# Fitting a nanobody to the helices of biotin synthase

How can a binder cover greasy side chains without stranding the charges beside them? That is the problem at this largely helical site on biotin synthase from Thermococcaceae, where hydrophobic residues lie among acids and lysines. Every structure and binding outcome here is a model's prediction, not a measurement.

Target sequence, possibly a single domain: MEIEEYVRLAKPGEIVLVEYSSLSPYPEIFYKIGEERWERLVVTDFLDSGLHVIRWLKFSGKEIPTEKIKRIKVGGSSRWGKIILDMDPYKDPVVLMINFFKALVSTYKEVPGAIAVTLNHEKLLARYDYDPYLLNEVLAVPTTLIGNPLRTAFVFMNYELTEKRYLALFEEIATRVLRVQDDGTVKVLKSINLEEEGLEMKVVK

Starting nanobody: QVQLVESGGGLVQAGGSLRLSCAASGSFTSIYVTGWYRQAPGKQRELVAAIFMNMKTYYADSVKGRFTLSRDNAKNTVYLQMNSLKPEDTAVYYCNVMSDEDYWGQGTQVTVSS

Structure prediction before any mutation:
């Protein structure tokens, strides 16, 4: 089974955790999630994490139509995509998370078959030294939205740069967990469809 | 359909107390966050207090220690107990429930005289 087929198995309401190593070609997973359906993407982009992905794909010969991608910008300075909400992560985090949640629900209602992509929320937690209040609110959003048929969610996290206990919390709530390794191997570590566990795929030939 | 009805507002002397109620008609599929907002004339609406699905509570710094939010699930009602009221607490108070939609009440006026 090819990776582009696999990422399309995720049904509305699922949360797919894409955990990757720093040397992995993980931007190719983002490309395969979005190709031929960029207008369905709603990207939550923490601290300019999406800029690296966009630049990597461009250098690899894959220019994407970023103007079709709705972007919720959390910090950073990059201006790519259609920015629908620009959040300052250093303001009151509870108020920000409530406003973020409201914006997500409103956007998903306006985008049929919305595909939610989160780029690297773990960077924000690291900046706050894993503040318990912020951690609880960041976990509440995905938990609240699991099963919500308005969107299919893909959460990208660097597993080498994420504390193991924090990574495990996201692994627990995800309906599927994909691990992208240095050599471009993608392993299915967890799936609601148990016969998929242990599958290995390649990002690029 | 869900409707939210606030009650318990009114005129009170500084230092006094009021209890706001927000009663919901209908049922929710899931309640993600329930809260009270306020808006004084010429100012933006601000979050005052909230209770999340995991039962954690939030209070704005300006009301912490004076206001207490509680929920009665059997009555489908959320309360805001407001003690030690100050003239700067004068505002229209709105109940908000975020569920499958963003539901708002019509508001109840709280006026604190000096």
């Amino acid at each position: 089974m090819e990776i582009e087929e696999y990422v399309r198995l995720a049904k509305p309401g699922e949360i797919v955790l894409v955990e990757y190593s720093s040397l992995s070609p993980y931007p190719e997973i983002f490309y395969k999630i979005g190709e031929e359906r960029w207008e369905r993407l709603v990207v939550t982009d923490f601290l300019d994490s999406g800029l690296h992905v966009i630049r990597w794909l461009k250098f690899s010969g894959k220019e994407i139509p970023t103007e079709k991608i709705k972007r919720i910008k959390v910090g950073g300075s990059s201006r790519w995509g259609k920015i629908i909400l620009d959040m300052d992560p250093y303001k009151d985090p509870v108020v920000l998370m409530i406003n973020f949640f409201k914006a997500l629900v409103s956007t998903y209602k306006e985008v049929p078959g919305a595909i939610a992509v989160t780029l690297n929320h773990e960077k924000l937690l690291a900046r706050y030294d894993y503040d318990p209040y912020l951690l609880n609110e960041v976990l509440a959003v995905p938990t609240t939205l699991i099963g919500n048929p308005l969107r299919t969610a893909f959460v990208f996290m660097n597993y080498e740069l994420t504390e193991k206990r924090y990574l495990a919390l996201f692994e627990e709530i995800a309906t599927r967990v994909l691990r992208v390794q240095d050599d471009g191997t993608v392993k299915v570590l967890k799936s609601i469809n148990l016969e998929e566990e242990g599958l290995e795929m390649k990002v690029v030939k | 359909q869900v409707q939210l009805v606030e009650s318990g507002g009114g005129l009170v002397q500084a230092g006094g107390s009021l209890r706001l109620s927000c009663a919901a008609s209908g049922s929710f599929t899931s309640i993600y966050v329930t809260g009270w907002y306020r808006q004084a004339p010429g100012k933006q609406r601000e979050l005052v207090a909230a209770i999340f699905m995991n039962m954690k509570t939030y209070y704005a710094d300006s009301v912490k220690g004076r206001f207490t939010l509680s929920r009665d699930n059997a009555k489908n009602t959320v309360y805001l107990q407001m003690n030690s009221l100050k003239p700067e607490d004068t505002a229209v108070y709105y109940c908000n429930v975020m569920s499958d939609e963003d539901y708002w009440g019509q508001g109840t006026q709280v006026t604190v005289s000096s």

Numbering is sequential along each chain, with no antibody scheme. Each round mutates the working design, the best nanobody so far, and is judged against it. CDR1, CDR2 and CDR3 are the nanobody's binding loops.

## Round 1: What do V33I, Y58F and D102P do to the starting design?

Result: Binding is predicted to be much weaker. Originally, Val33 in CDR1 touches target Ile98, Tyr58 in CDR2 hydrogen-bonds to target Asp92, and Asp102 in CDR3 forms a salt bridge with target Lys102. Removing a hydroxyl and a charge may sacrifice both polar links, but the variant has no reliable pose to confirm this.

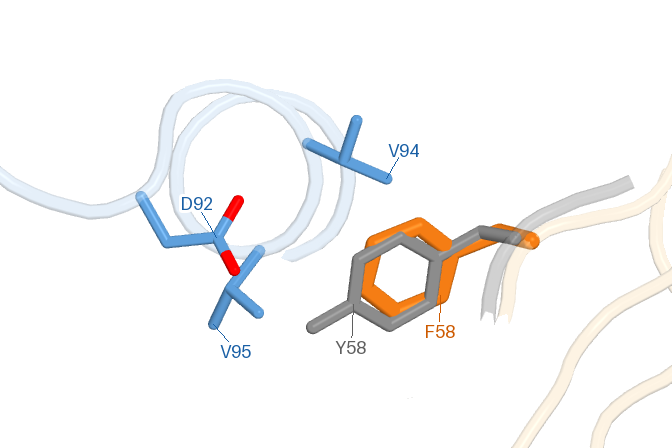
Y58F, overlaid on the earlier pose near target Asp92, Val94 and Val95, with the old side chain gray, the new orange and target residues blue. The close-ups each come from a single predicted structure, whose polar contacts are dashed; the description keeps to bonds found in a majority of the models.

## Round 2: How do M53L in CDR2 and N96Q and M98I in CDR3 fare?

Result: The calculation disfavors them. Beforehand, Met53 rests on target Thr144, Asn96 hydrogen-bonds to target Lys102, and Met98 lies against target Lys102 and Val105. Branching or a longer amide might fit poorly, though the new placement is too uncertain to tell.

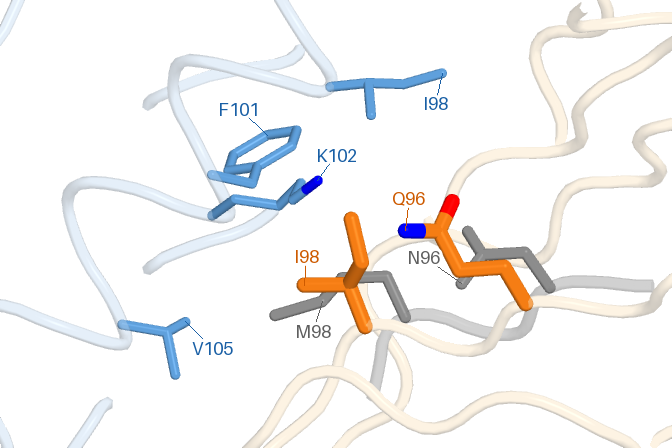
M98I and N96Q near target Ile98, Phe101, Lys102 and Val105.

## Round 3: What about Y32W, F52Y and D100L, one in each loop?

Result: This variant is less likely to bind, by the model. The original Tyr32 meets target Thr144, Phe52 covers target Val94 and Ile98, and Asp100's backbone hydrogen-bonds to target Lys109. With no dependable new pose, the cause stays open. The starting design remains the working design.

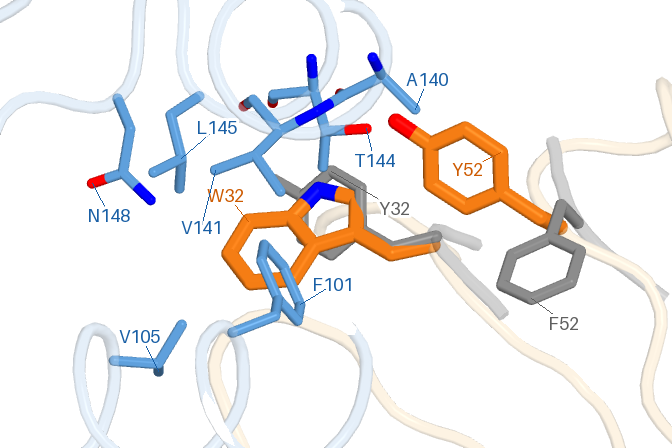
F52Y and Y32W, overlaid on the earlier pose, with target Phe101, Ala140, Val141 and Thr144.

## Round 4: What happens when CDR2 takes F52L, M53K and N54Y?

Result: The nanobody is predicted to bind far more tightly, and all three mutations are carried forward. Leu52 keeps target Val94 and Ile98 and adds Glu137, while Lys53 hydrogen-bonds to target Thr144. Asn54 had no lasting partner, but Tyr54 lies against target Asn136, Glu137 and Ala140, with a backbone hydrogen bond to Glu137.

Binder Tyr32 also gains target Glu137, Ala140 and Val141. Wider coverage of this helix plausibly outweighs the hydrogen bonds lost by binder Tyr37, in the framework, and Tyr58.

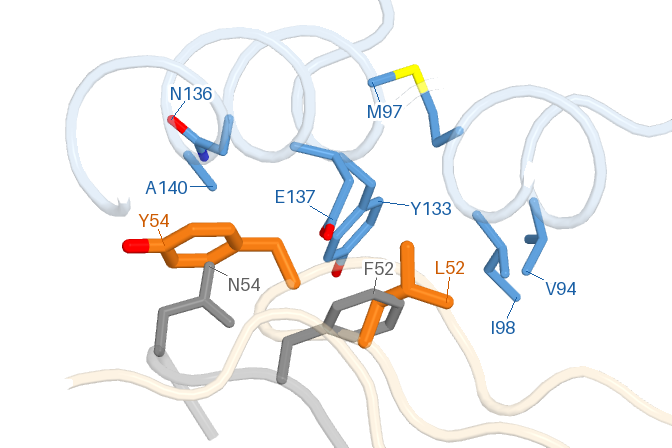
F52L and N54Y with target Val94, Ile98, Asn136, Glu137 and Ala140.

## Round 5: Where do V33T, Y54V and D100E lead?

Result: They are expected to hurt badly. The more polar Thr33 only grazes target Ile98. Val54 loses target Ala140 and the backbone bond to Glu137, and the longer Glu100 gives up Asp100's hydrogen bonds to target Lys109 and Asn148. All three loops loosen, so the blame may be shared.

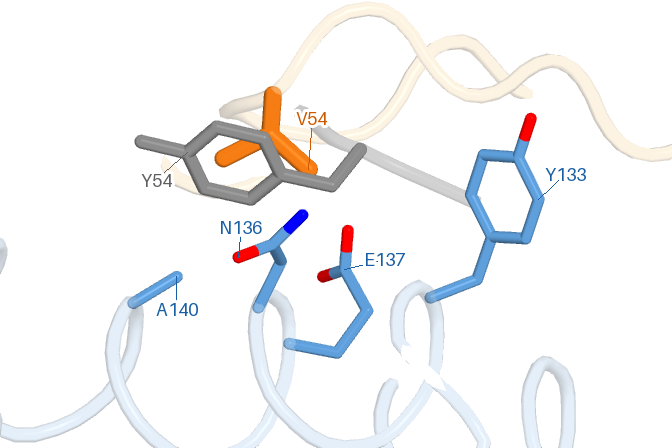
Y54V beside target Asn136, Glu137 and Ala140.

## Round 6: What comes of S30N and Y32F in CDR1 with K56M in CDR2?

Result: The calculation favors this set, which joins the working design. Asn30 settles against target Thr144, which serine only brushed. Phe32 trades target Glu137 for Met97 while keeping Phe101, Ala140 and Val141, greasy surroundings that should suit a ring without a hydroxyl.

Lys56 hardly reached target Val94, whereas Met56 nestles among Val94, Tyr133, Leu134 and Glu137, apparently taking over from binder Met55. The backbones of binder Lys53 and Met56 also gain hydrogen bonds to target Glu137. No mutation can be credited alone.

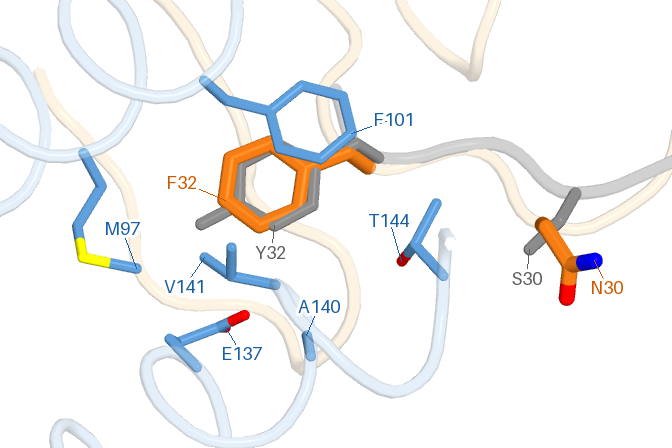
Y32F and S30N with target Met97, Phe101, Ala140, Val141 and Thr144.

## Round 7: How does the model judge T57F, Y58S and D102E?

Result: It predicts weaker binding. Phe57, like threonine, scarcely meets target Val94, and Glu102 preserves the salt bridge to target Lys102. Ser58 gains a hydrogen bond to target Asp92 but loses Tyr58's contact with Val95, suggesting that a small polar group cannot replace the ring's coverage.

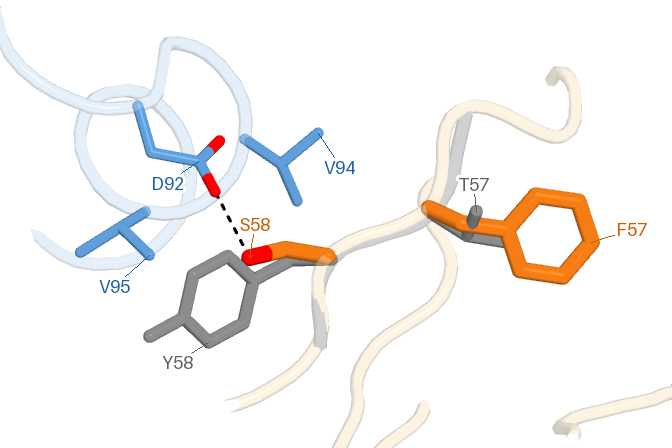
Y58S and T57F near target Asp92, Val94 and Val95.

## Round 8: What is the effect of F32W, V33T and Y58L?

Result: Binding becomes much less likely, by the model. The larger Trp32 adds target Ile98, but Thr33 nearly lets go of it, and Leu58 loses target Asp92. Binder Asp100's hydrogen bonds also disappear, perhaps because extra bulk shifts the nanobody.

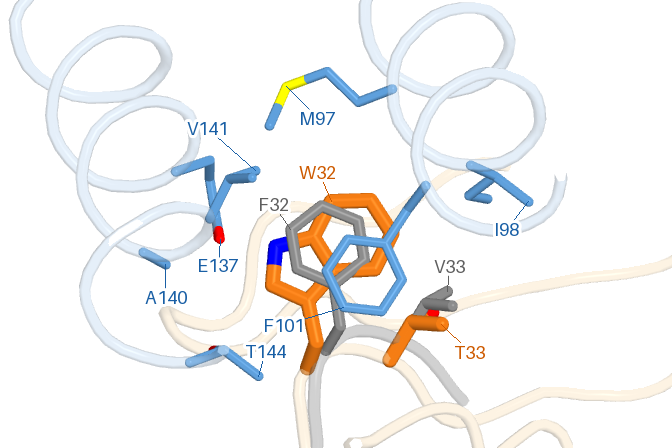
F32W and V33T with target Met97, Ile98, Phe101 and Val141.

## Round 9: How do M56Y, T57F and E101D compare?

Result: They are strongly disfavored by the calculation. Tyr56 retains target Val94 and Tyr133 but loses Leu134 and Glu137, backbone bond included; a rigid ring may fit less well than flexible methionine. Phe57 finds no stable partner, while Asp101 in CDR3 maintains the salt bridge to target Lys109.

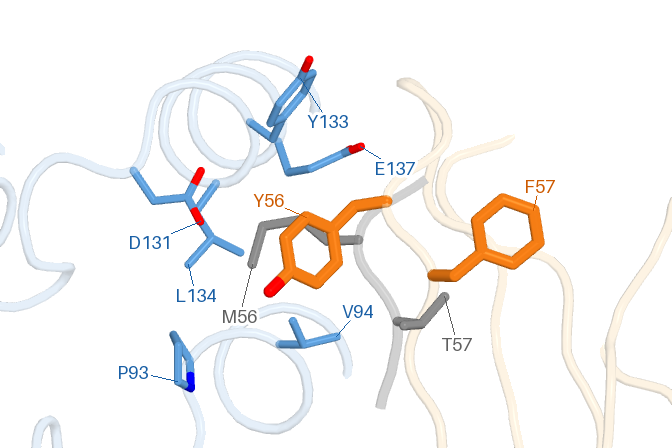
M56Y and T57F near target Val94, Tyr133, Leu134 and Glu137.

## Round 10: What follows from F32I, M56H and M98A?

Result: Predicted binding weakens sharply. Ile32 loses target Met97 and Val141 while picking up Thr144. His56 keeps the backbone bond to target Glu137 but leaves Val94, and the short Ala98 no longer reaches target Val105. Thinner hydrophobic coverage is a likely cause.

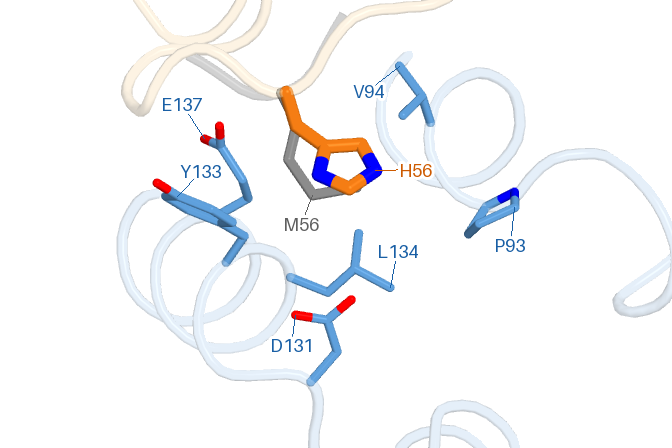
M56H with target Val94, Tyr133, Leu134 and Glu137.

## Round 11: How does the nanobody respond to N30E, F32W and Y54S?

Result: It is expected to bind far more weakly. Glu30 leaves target Thr144, which Trp32 now touches. Ser54 hydrogen-bonds to target Glu137 but lacks tyrosine's packing, and binder Lys53 and Met55 lose their backbone bonds to that glutamate. The ring at 54 may help seat the loop.

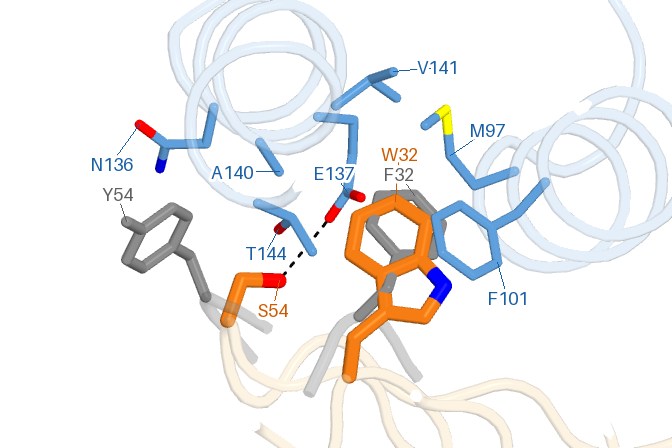
F32W and Y54S with target Phe101, Asn136, Glu137, Ala140 and Thr144.

## Round 12: What do Y54G, M98L and D100F bring?

Result: The combination is expected to hurt. Gly54 keeps only its backbone bond to target Glu137, and Leu98 loses target Val105. Phe100 replaces the hydrogen bond to target Asn148 with packing against Leu145 and Asn148, which seemingly fails to offset the losses.

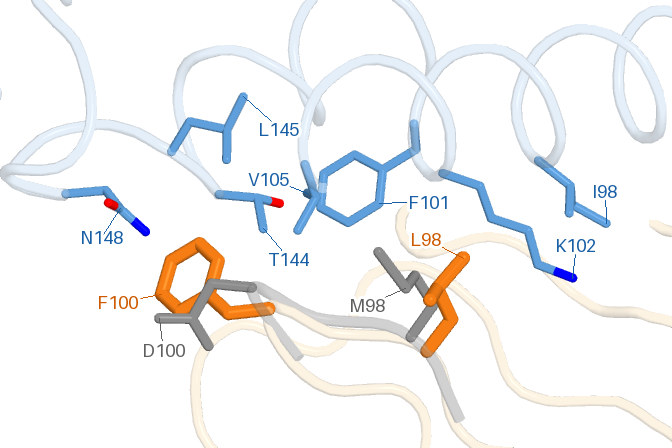
D100F and M98L with target Phe101, Lys102, Val105, Leu145 and Asn148.

## Round 13: What changes with F32L, K53L and Y54R?

Result: The model makes binding far less likely. Leu32 gives up target Met97, Ala140 and Val141, sitting against Phe101 and Thr144. Leu53 gains target Thr144 but loses the backbone bond to Glu137. Arg54 preserves tyrosine's contacts, so the trouble may lie more with the leucines.

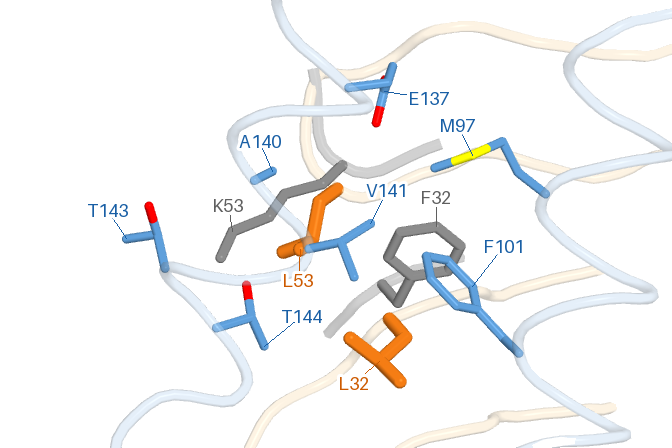
F32L and K53L with target Met97, Phe101, Glu137, Ala140 and Thr144.

## Round 14: What difference do F28I, M98L and D100Q make?

Result: Predicted binding is essentially unchanged, and the working design stays. Position 28 in CDR1 has no consistent target contact either way. Leu98 again loses target Val105, so that contact appears dispensable. Gln100 exchanges aspartate's hydrogen bonds for one to the backbone of target Thr144 and rests against Asn148.

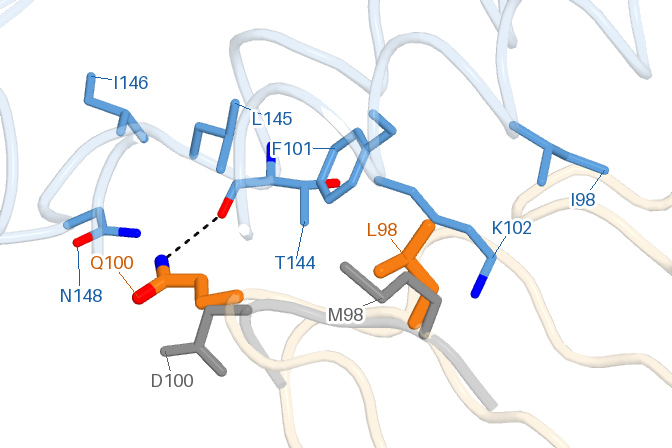
D100Q and M98L with target Phe101, Lys102, Thr144 and Asn148.

## Round 15: How do Y54L, D100G and D102E play out?

Result: The calculation weighs heavily against them. Leu54 keeps the backbone bond to target Glu137 but misses Ala140, and Gly100 loses the hydrogen bonds to target Lys109 and Asn148. Glu102 retains its salt bridge, yet binder Asn96 releases target Lys102. Glycine's flexibility may unsettle CDR3.

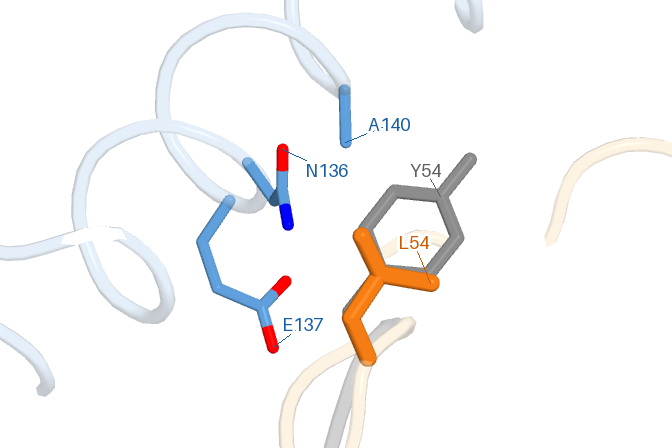
Y54L beside target Asn136, Glu137 and Ala140.

## Round 16: What is predicted for N30D, M98A and D102G?

Result: The variant is predicted to bind more weakly. Asp30 still touches target Thr144, but Ala98 falls short of target Val105 and Gly102 cannot form the salt bridge to target Lys102. Binder Asp100 also loses its hydrogen bonds. Binder Tyr37 regains its bond to target Lys102, apparently too little compensation.

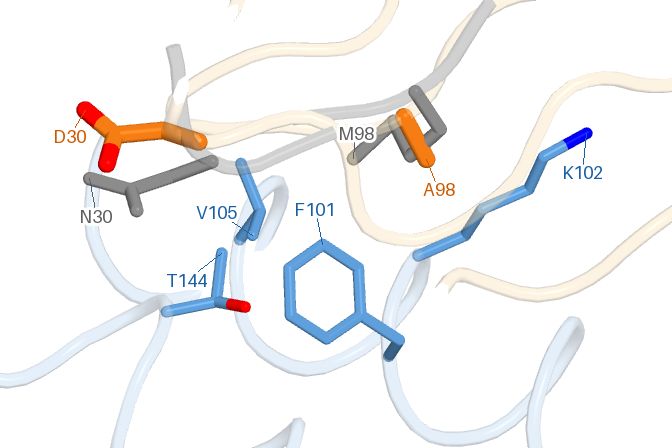
M98A and N30D with target Phe101, Lys102, Val105 and Thr144.

## Round 17: What do Y58R, M98Y and D102H do?

Result: They are expected to hurt greatly. Arg58 keeps tyrosine's contacts and adds a salt bridge to target Asp92. However, Tyr98 loses target Val105, His102 forfeits the salt bridge to target Lys102, and binder Asn96 loses its bond to that lysine. The CDR3 losses may outweigh the new charge pair.

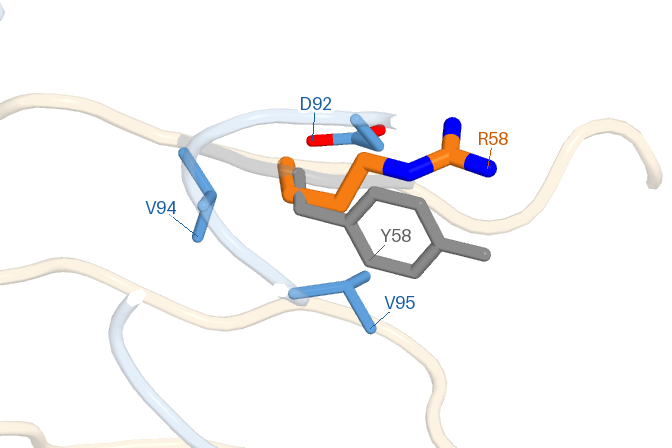
Y58R with target Asp92, Val94 and Val95.

## Which design comes out ahead?

The round 6 design is the best overall and is predicted to bind far more tightly than the start, with a confidently modelled interface. It carries S30N, Y32F, F52L, M53K, N54Y and K56M.

Final nanobody: QVQLVESGGGLVQAGGSLRLSCAASGSFTNIFVTGWYRQAPGKQRELVAAILKYMMTYYADSVKGRFTLSRDNAKNTVYLQMNSLKPEDTAVYYCNVMSDEDYWGQGTQVTVSS

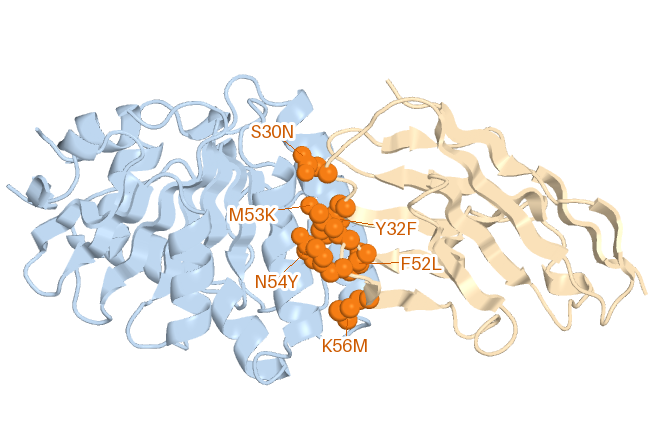
The final complex, with the target pale blue, the binder pale orange and side chains changed from the start as orange spheres.

## What does this target want from a binder?

Because mutations come in groups, preferences at single positions are inferences. The predictions favor hydrophobic coverage: Phe32 against target Met97, Phe101, Ala140 and Val141, Val33 and Leu52 over target Ile98, and flexible Met56 between target Val94 and Leu134. They also favor binder residues 53 to 56 wrapping target Glu137 in backbone hydrogen bonds, with Lys53 and a broad tyrosine at 54. Asn30 against target Thr144 and Tyr58 over target Asp92, Val94 and Val95 extend the interface.

In CDR3, the model prefers Asn96 and an acid at 102 facing target Lys102, and an acid at 101 facing target Lys109. Methionine or leucine seems acceptable at 98, as does aspartate or glutamine at 100.

The predictions argue against tryptophan or branched chains at 32, threonine at 33, smaller residues at 54 and 58, rings at 56, and removing the charge at 102. They give little support to adding one contact at the expense of those already holding the loops in place.